User: The target is a YpoC-like domain-containing protein from Mammaliicoccus. Where does my nanobody sit on it?

Target: MIEKQDFIELEEQIEPLVINKQLKSDHAHQLLDQYYALIIGYIEQINQIDKFDISEISNYPVIPMNFEERYQYINDRIYHFMGYRQMVTLKDELIKMNARYQLKLKREAKLKQGD

Starting nanobody: QLQLVESGGGLVQAGGSMRLSCAASGFISYYPIGWHRQAPGKQRELVAKILGDAPFYDDSVKGRFTISRDNTKNTVYLQMNSLKVEDTAVYYCAARDALSRDNLEYWGQGTQVTVSS

A model of the two together, with the target as the first chain:
């Protein structure tokens, strides 16, 4: 289960490499690969899907605004600090959107039971 | 255990094209998966990799090689265009579980690519 702390642990390791302009190393690539994978895995987890597919995002209940354009931006820049910053922004949005979505599901389930 | 099987190698003339395939035995969404090559007497080097839809290329092949993935077949492709004699090597498919903290790596057996002048 992917949680906010999983992103924070990677961010603590990536941020010094961003500041020192050290994103070309194999170590930095491994961390950024993990961060990207966490984002995609989190989208899969919170939307209960097996395989993320950009062509299917209109069917996902929890997906940020302008996601297709932002996804393209990240894919072109995964090992660049600007791509990393967009991923951090996206992670924050996903966490907030999922929190709202979970509350919505709990309210709907309670109303269904309380008829 | 993830298993990787390369195919598509062989002999090609300089300036020609070739496509390599890497078939994975399992689900690879969280695996940075790609191609390394090793020429005789040289160290193995990363050629290209893909994670999700995010490709990465070594500078020596950028613009000539294209990596892609077919999620329905758990297969990664390397399209190699404008081949040079310097591209002659054994090409290995490799994957890493990006979500594992153990940094587990999986390697194929390799496929020979020979570019003749």
């Amino acid at each position: 289960m992917i949680e906010k702390q999983d992103f924070i642990e990677l961010e603590e390791q990536i941020e010094p490499l961003v500041i020192n302009k050290q994103l070309k190393s194999d170590h930095a690539h491994q961390l950024l690969d993990q961060y990207y994978a966490l984002i995609i895995g989190y989208i899969e987890q919170i939307n209960q899907i097996d395989k993320f597919d950009i062509s299917e995002i209109s069917n996902y209940p929890v997906i940020p605004m302008n996601f297709e354009e932002r996804y393209q931006y990240i894919n072109d820049r995964i090992y660049h600090f600007m791509g990393y910053r967009q991923m951090v922004t996206l992670k924050d949005e996903l966490i907030k959107m999922n929190a709202r979505y979970q509350l919505k599901l709990k309210r709907e389930a309670k109303l269904k039971q309380g008829d | 255990q993830l298993q990787l099987v390369e195919s598509g190698g062989g002999l090609v003339q300089a300036g020609g094209s070739m496509r390599l395939s890497c078939a994975a035995s399992g689900f690879i969404s969280y695996y940075p998966i790609g191609w390394h090559r090793q020429a005789p007497g040289k160290q193995r080097e990363l050629v290209a990799k893909i994670l999700g839809d995010a490709p990465f290329y070594d500078d020596s092949v950028k613009g000539r090689f294209t990596i892609s993935r077919d999620n329905t077949k758990n297969t990664v492709y390397l399209q190699m265009n404008s081949l040079k004699v310097e591209d002659t090597a054994v090409y290995y498919c490799a994957a890493r579980d990006a979500l594992s903290r153990d940094n587990l790596e999986y390697w194929g057996q390799g496929t020979q690519v020979t570019v003749s002048s």

Advisor: On a mostly helical surface with adjoining loops. All structures and binding changes here are computed predictions, not observations.

Numbering each chain sequentially, the binder's CDR1 lies by target Gly41 and Glu44, CDR2 by target Asp33, Tyr36 and Tyr79, and CDR3 by target Gln30, Ala37 and Glu9.

User: What do the binder swaps Y30H, D53K and A98L do?

Advisor: This mutant ranks far lower than the start, our running best. The original residues touch target Glu44, Tyr71 and Gln34, respectively. The mutant has no reliable placement, so its contacts are unknown and no single swap can be blamed.

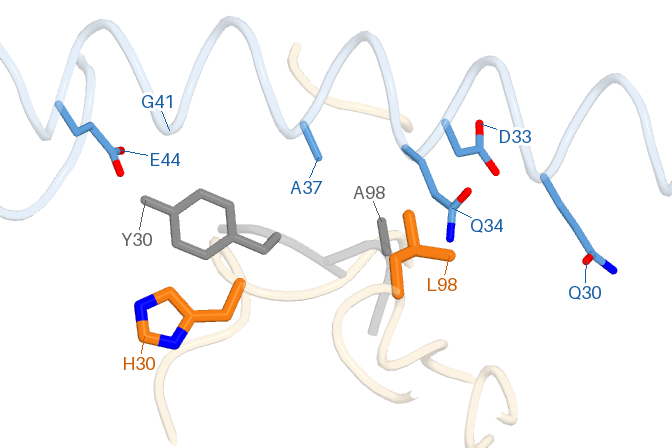
A98L and Y30H on the earlier pose near target Gln34 and Glu44, with old side chains gray, new ones orange and target residues blue. Dashes in these pictures mark polar contacts in a single prediction; the discussion ignores those that don't recur across predictions.

User: And Y30G alone?

Advisor: It is predicted to diminish binding. Binder Tyr30 rests against target Gly41 and hydrogen-bonds to Glu44. Glycine has no side chain for either job, a likely cost, though its pose is uncertain.

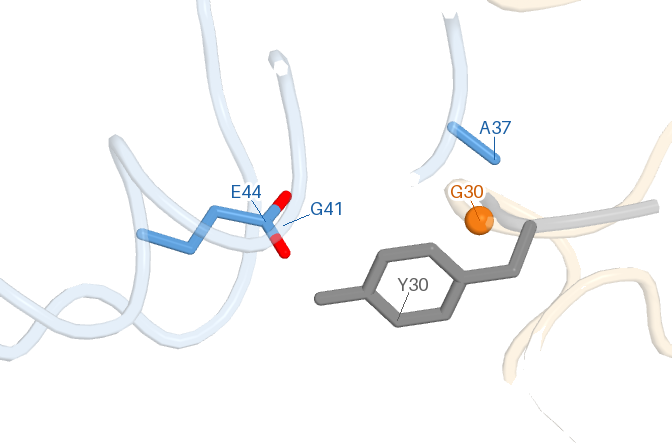
Y30G beside target Ala37, Gly41 and Glu44.

User: How about Y30W, L51W and L99I?

Advisor: The calculation strongly disfavors them. Binder Leu51 normally fits against target Asp33 and Tyr36, and binder Leu99 against target Ala37 and Leu38. Two tryptophans may crowd the interface, but no dependable structure confirms that.

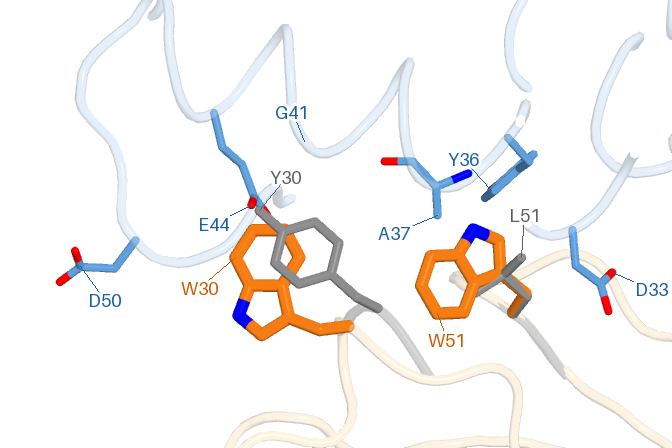
L51W and Y30W overlaid on the earlier pose, near target Tyr36 and Glu44.

User: What about K49W, D53Y and A54L?

Advisor: The predicted effect is strongly negative, with the pose unresolved. In CDR2, Lys49 forms a salt bridge with target Asp33, which tryptophan cannot replace. Binder Ala54 nestles among target Tyr36, Asn75 and Ile78, where leucine might not fit.

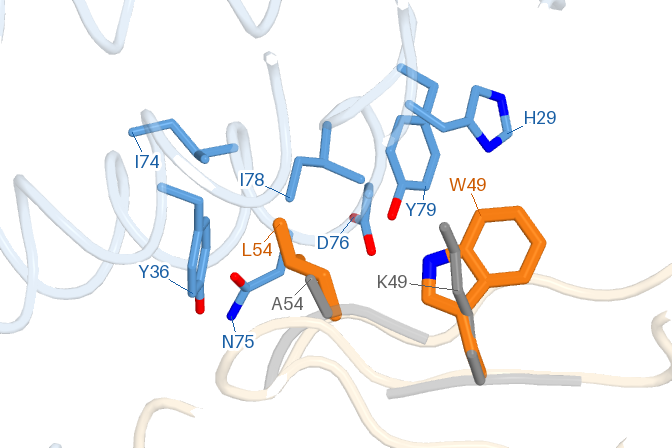
K49W and A54L on the earlier pose, near target Tyr36, Asn75 and Tyr79.

User: Y30N, D53E and E105D?

Advisor: Together they rank far lower and cannot be placed reliably. Both acidic swaps keep their charge but alter reach, possibly upsetting the hydrogen bond from binder Asp53 to target Tyr71. The binder also loses its Tyr30 ring, while its Glu105 has no stable contact to lose.

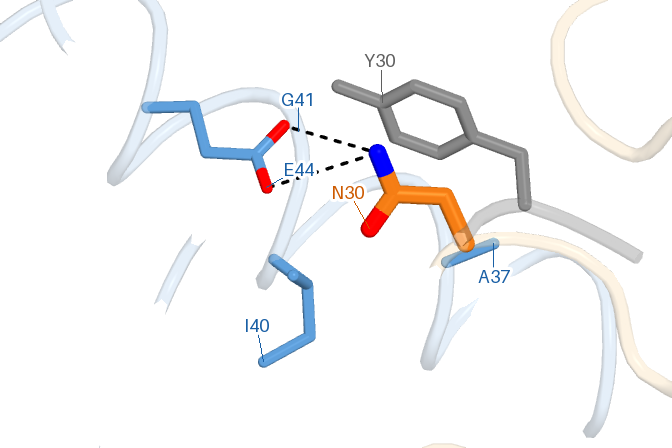
Y30N with target Ala37, Ile40, Gly41 and Glu44.

User: What happens with R96G?

Advisor: It is predicted to diminish binding greatly. Arg96, in CDR3, leans on target Gln30. Glycine removes that side chain and its charge and may loosen the loop, although the new arrangement is unclear.

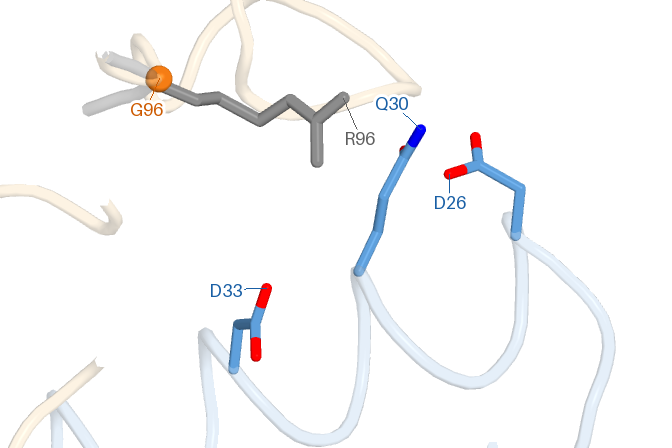
R96G on the earlier pose, with target Asp26, Gln30 and Asp33.

User: And K49G, L51N and S100Y?

Advisor: They are heavily disfavored, and no trustworthy pose emerges. The binder gives up the lysine that pairs with target Asp33 and the leucine that covers Tyr36, either of which could matter. Its original Ser100 only grazes target Gln34.

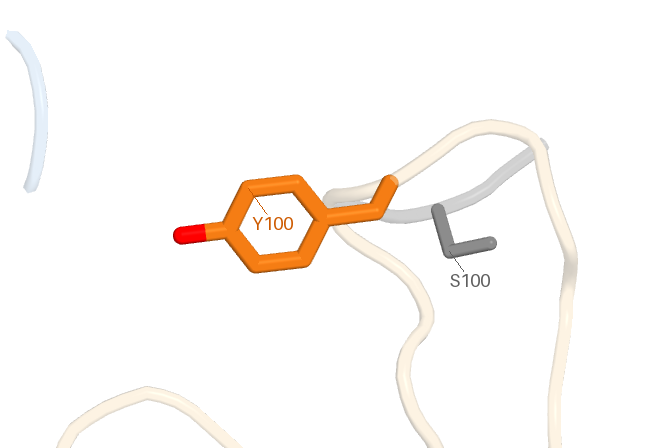
S100Y on the earlier pose, with no target residue near enough to draw.

User: How do L51K, A54W and A98S fare?

Advisor: This mutant ranks much lower. Charge and bulk replace two nonpolar binder residues that meet target Tyr36. That could spoil a close fit, but the new contacts cannot be established.

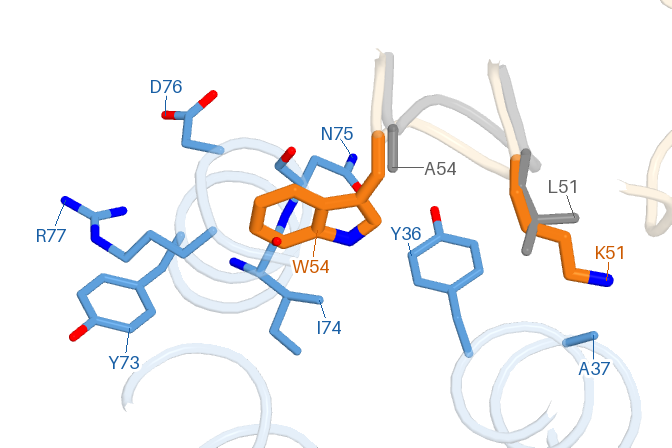
L51K and A54W overlaid on the earlier pose, near target Tyr36 and Asn75.

User: What about Y30N by itself?

Advisor: The predicted effect is negative. Asparagine can form hydrogen bonds, but may be too short to reach target Glu44 as tyrosine does. Its placement is too uncertain to tell.

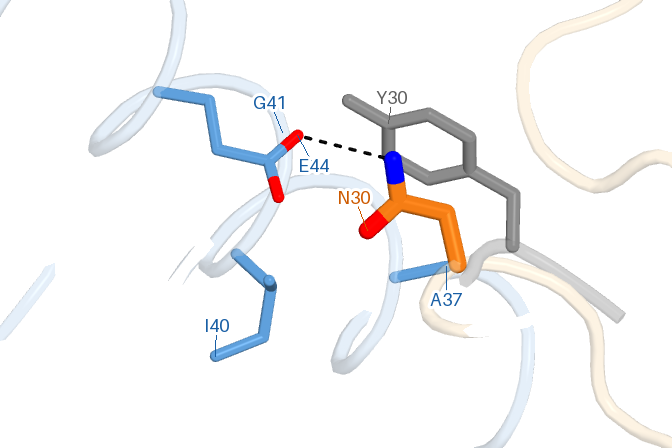
Y30N near target Gly41 and Glu44.

User: S29I, A54G and R96K?

Advisor: They are predicted to diminish binding sharply, leaving no clear pose. Binder Ser29 has no lasting contact, but the Ala54 methyl by target Ile78 disappears. Lysine keeps the charge of binder Arg96 without its flat guanidinium group. These effects cannot be separated.

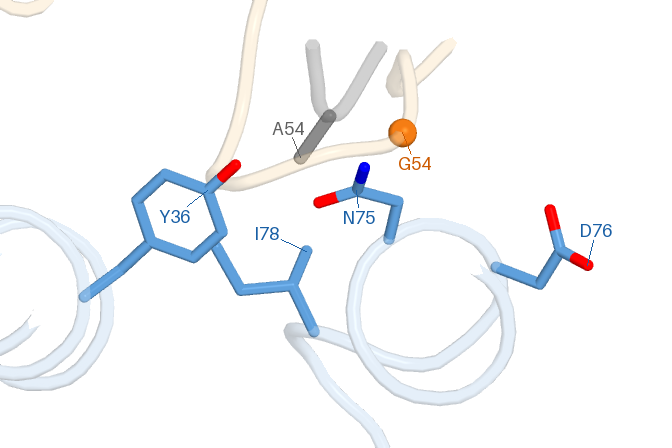
A54G on the earlier pose, with target Tyr36, Asn75 and Ile78.

User: And S29D, Y30G and I33V?

Advisor: The calculation disfavors this CDR1 mutant, whose pose is unsettled. Of the three original residues, only Tyr30 steadily touches the target, and its loss may suffice, since Y30G alone also ranks lower.

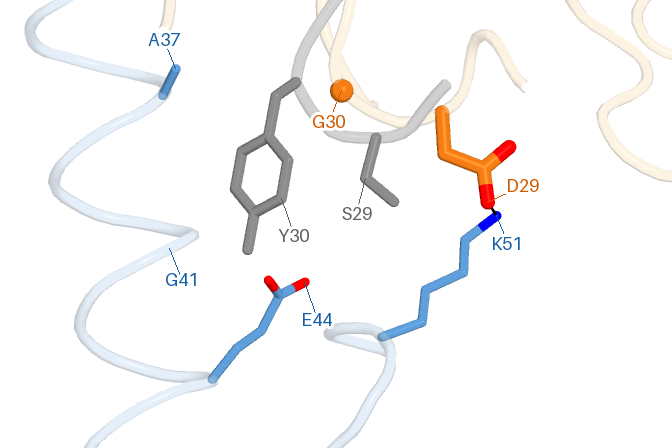
Y30G and S29D near target Glu44 and Lys51.

User: What does F56H do?

Advisor: It ranks lower, so the start remains the running best. Binder Phe56 lies against target His29 and Tyr79. A smaller, more polar ring may cover them less well, though the mutant's contacts are undetermined.

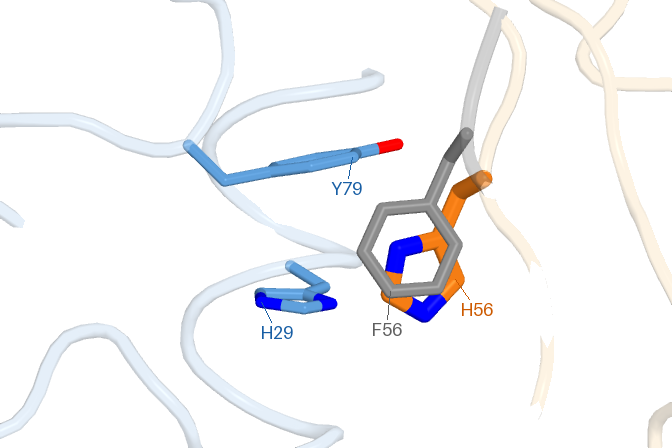
F56H beside target His29 and Tyr79.

User: What does G52V do?

Advisor: It is predicted to boost binding greatly and joins the running best. In CDR2, Gly52 only brushes target Tyr36, whereas valine packs against it, plausibly burying more nonpolar surface.

Other contacts shift too. Binder Tyr30 gains target Ala37, binder Lys49 hydrogen-bonds to target His29, and binder Ala98 moves from target Gln34 to Asp33. Framework Asn71 loses its backbone hydrogen bond to target Lys51.

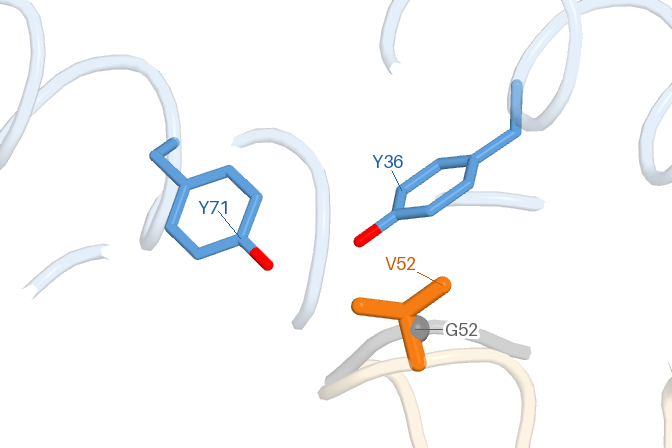
G52V with target Tyr36 and Tyr71.

User: And Y30H on that design?

Advisor: The calculation favors it, and it is carried forward. Histidine keeps the hydrogen bond to target Glu44 while shedding tyrosine's packing along target Ala37, Ile40, Gly41 and Glu44. The bond may therefore be what matters, although the contacts do not explain the gain. This swap also appears in the first mutant, showing how little a combination says about each member.

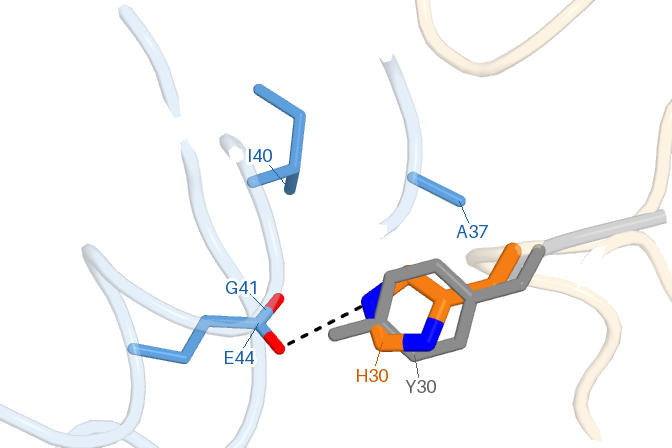
Y30H beside target Ala37, Ile40, Gly41 and Glu44.

User: How about R96L?

Advisor: It ranks far below the running best. Leucine scarcely reaches target Gln30, where arginine packs. Binder Ala98 regains target Gln34, but binder Lys49 loses its bond to target His29, and binder Ala54 leaves target Tyr36. Alongside R96G, this suggests that arginine's length or charge matters.

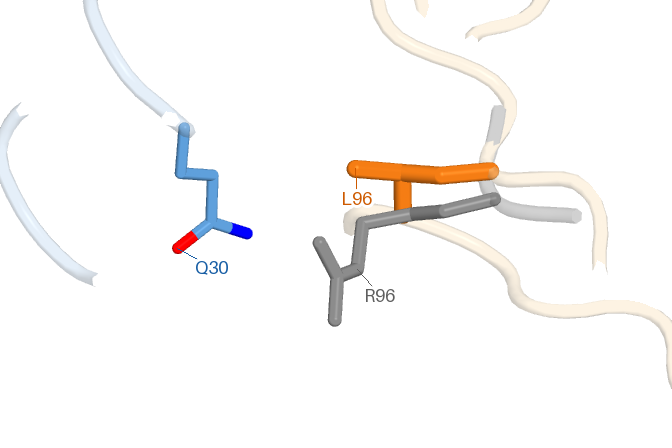
R96L next to target Gln30.

User: What about E105Y?

Advisor: The predicted effect is negative, so the running best stands. In CDR3, Glu105 has no regular target partner, while tyrosine adds a hydrogen bond to target Gln30. That extra contact leaves the drop unexplained.

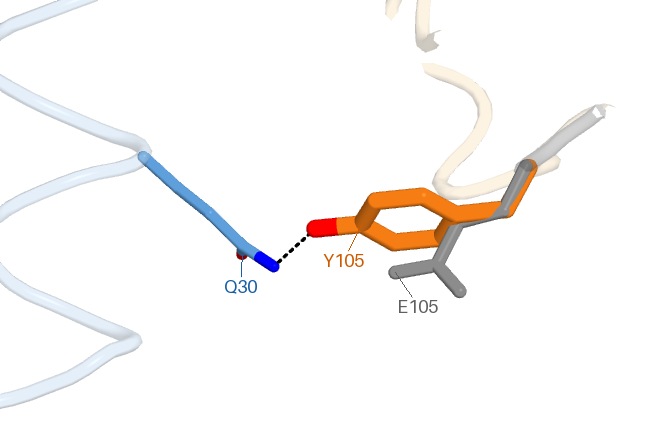
E105Y next to target Gln30.

User: And P32L, F56Y and E105Y together?

Advisor: This mutant ranks higher and becomes the running best. Binder Leu32 touches target Asp33 as proline does, binder Tyr56 preserves the ring packing with target His29 and Tyr79, and binder Tyr105 makes no persistent contact here. Because E105Y alone is disfavored, the gain may come from the other swaps or the combination. The contacts do not settle which.

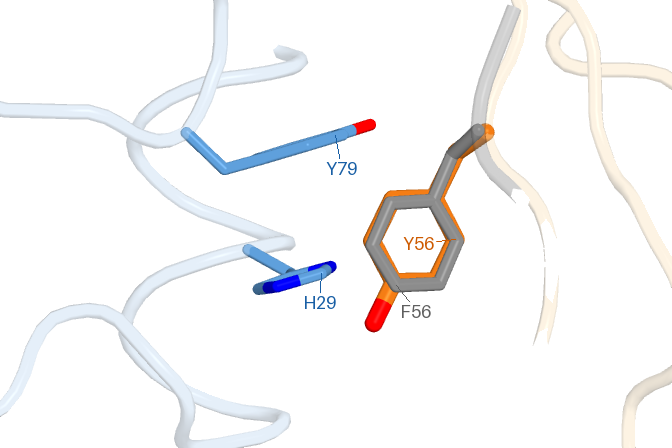
F56Y beside target His29 and Tyr79.

User: Which design is best overall?

Advisor: The one carrying Y30H, P32L, G52V, F56Y and E105Y, which ranks far higher than the start.

Final nanobody: QLQLVESGGGLVQAGGSMRLSCAASGFISHYLIGWHRQAPGKQRELVAKILVDAPYYDDSVKGRFTISRDNTKNTVYLQMNSLKVEDTAVYYCAARDALSRDNLYYWGQGTQVTVSS

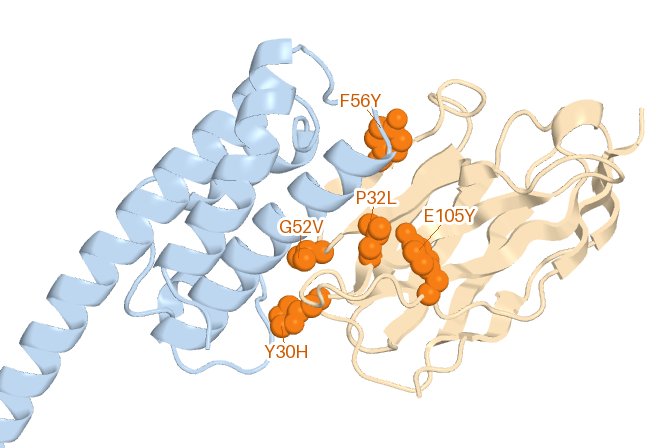
The final complex, with the target pale blue, the binder pale orange and side chains changed from the start as orange spheres.

User: What does this target want from a binder?

Advisor: The predictions favor a close-fitting, nonpolar CDR2 surface around target Tyr36, made of binder Leu51, Val52 and Ala54. Val52 has the clearest support, and in the final model also reaches target Ile40. They favor histidine at binder position 30, hydrogen-bonding to target Glu44, and phenylalanine or tyrosine at 56, against target His29 and Tyr79.

Positive side chains appear to suit target Asp33, which forms salt bridges with both binder Lys49 and Arg96 in the final model. Binder Leu99, Arg101 and Asn103 meet target Leu38, Glu9 and Gln30, respectively, but no mutant isolates their roles.

The predictions argue against glycine or leucine at binder position 96, glycine or asparagine at 30, and histidine at 56. Tryptophan at 49, 51 or 54 also looks unfavorable, though that evidence comes only from combined swaps.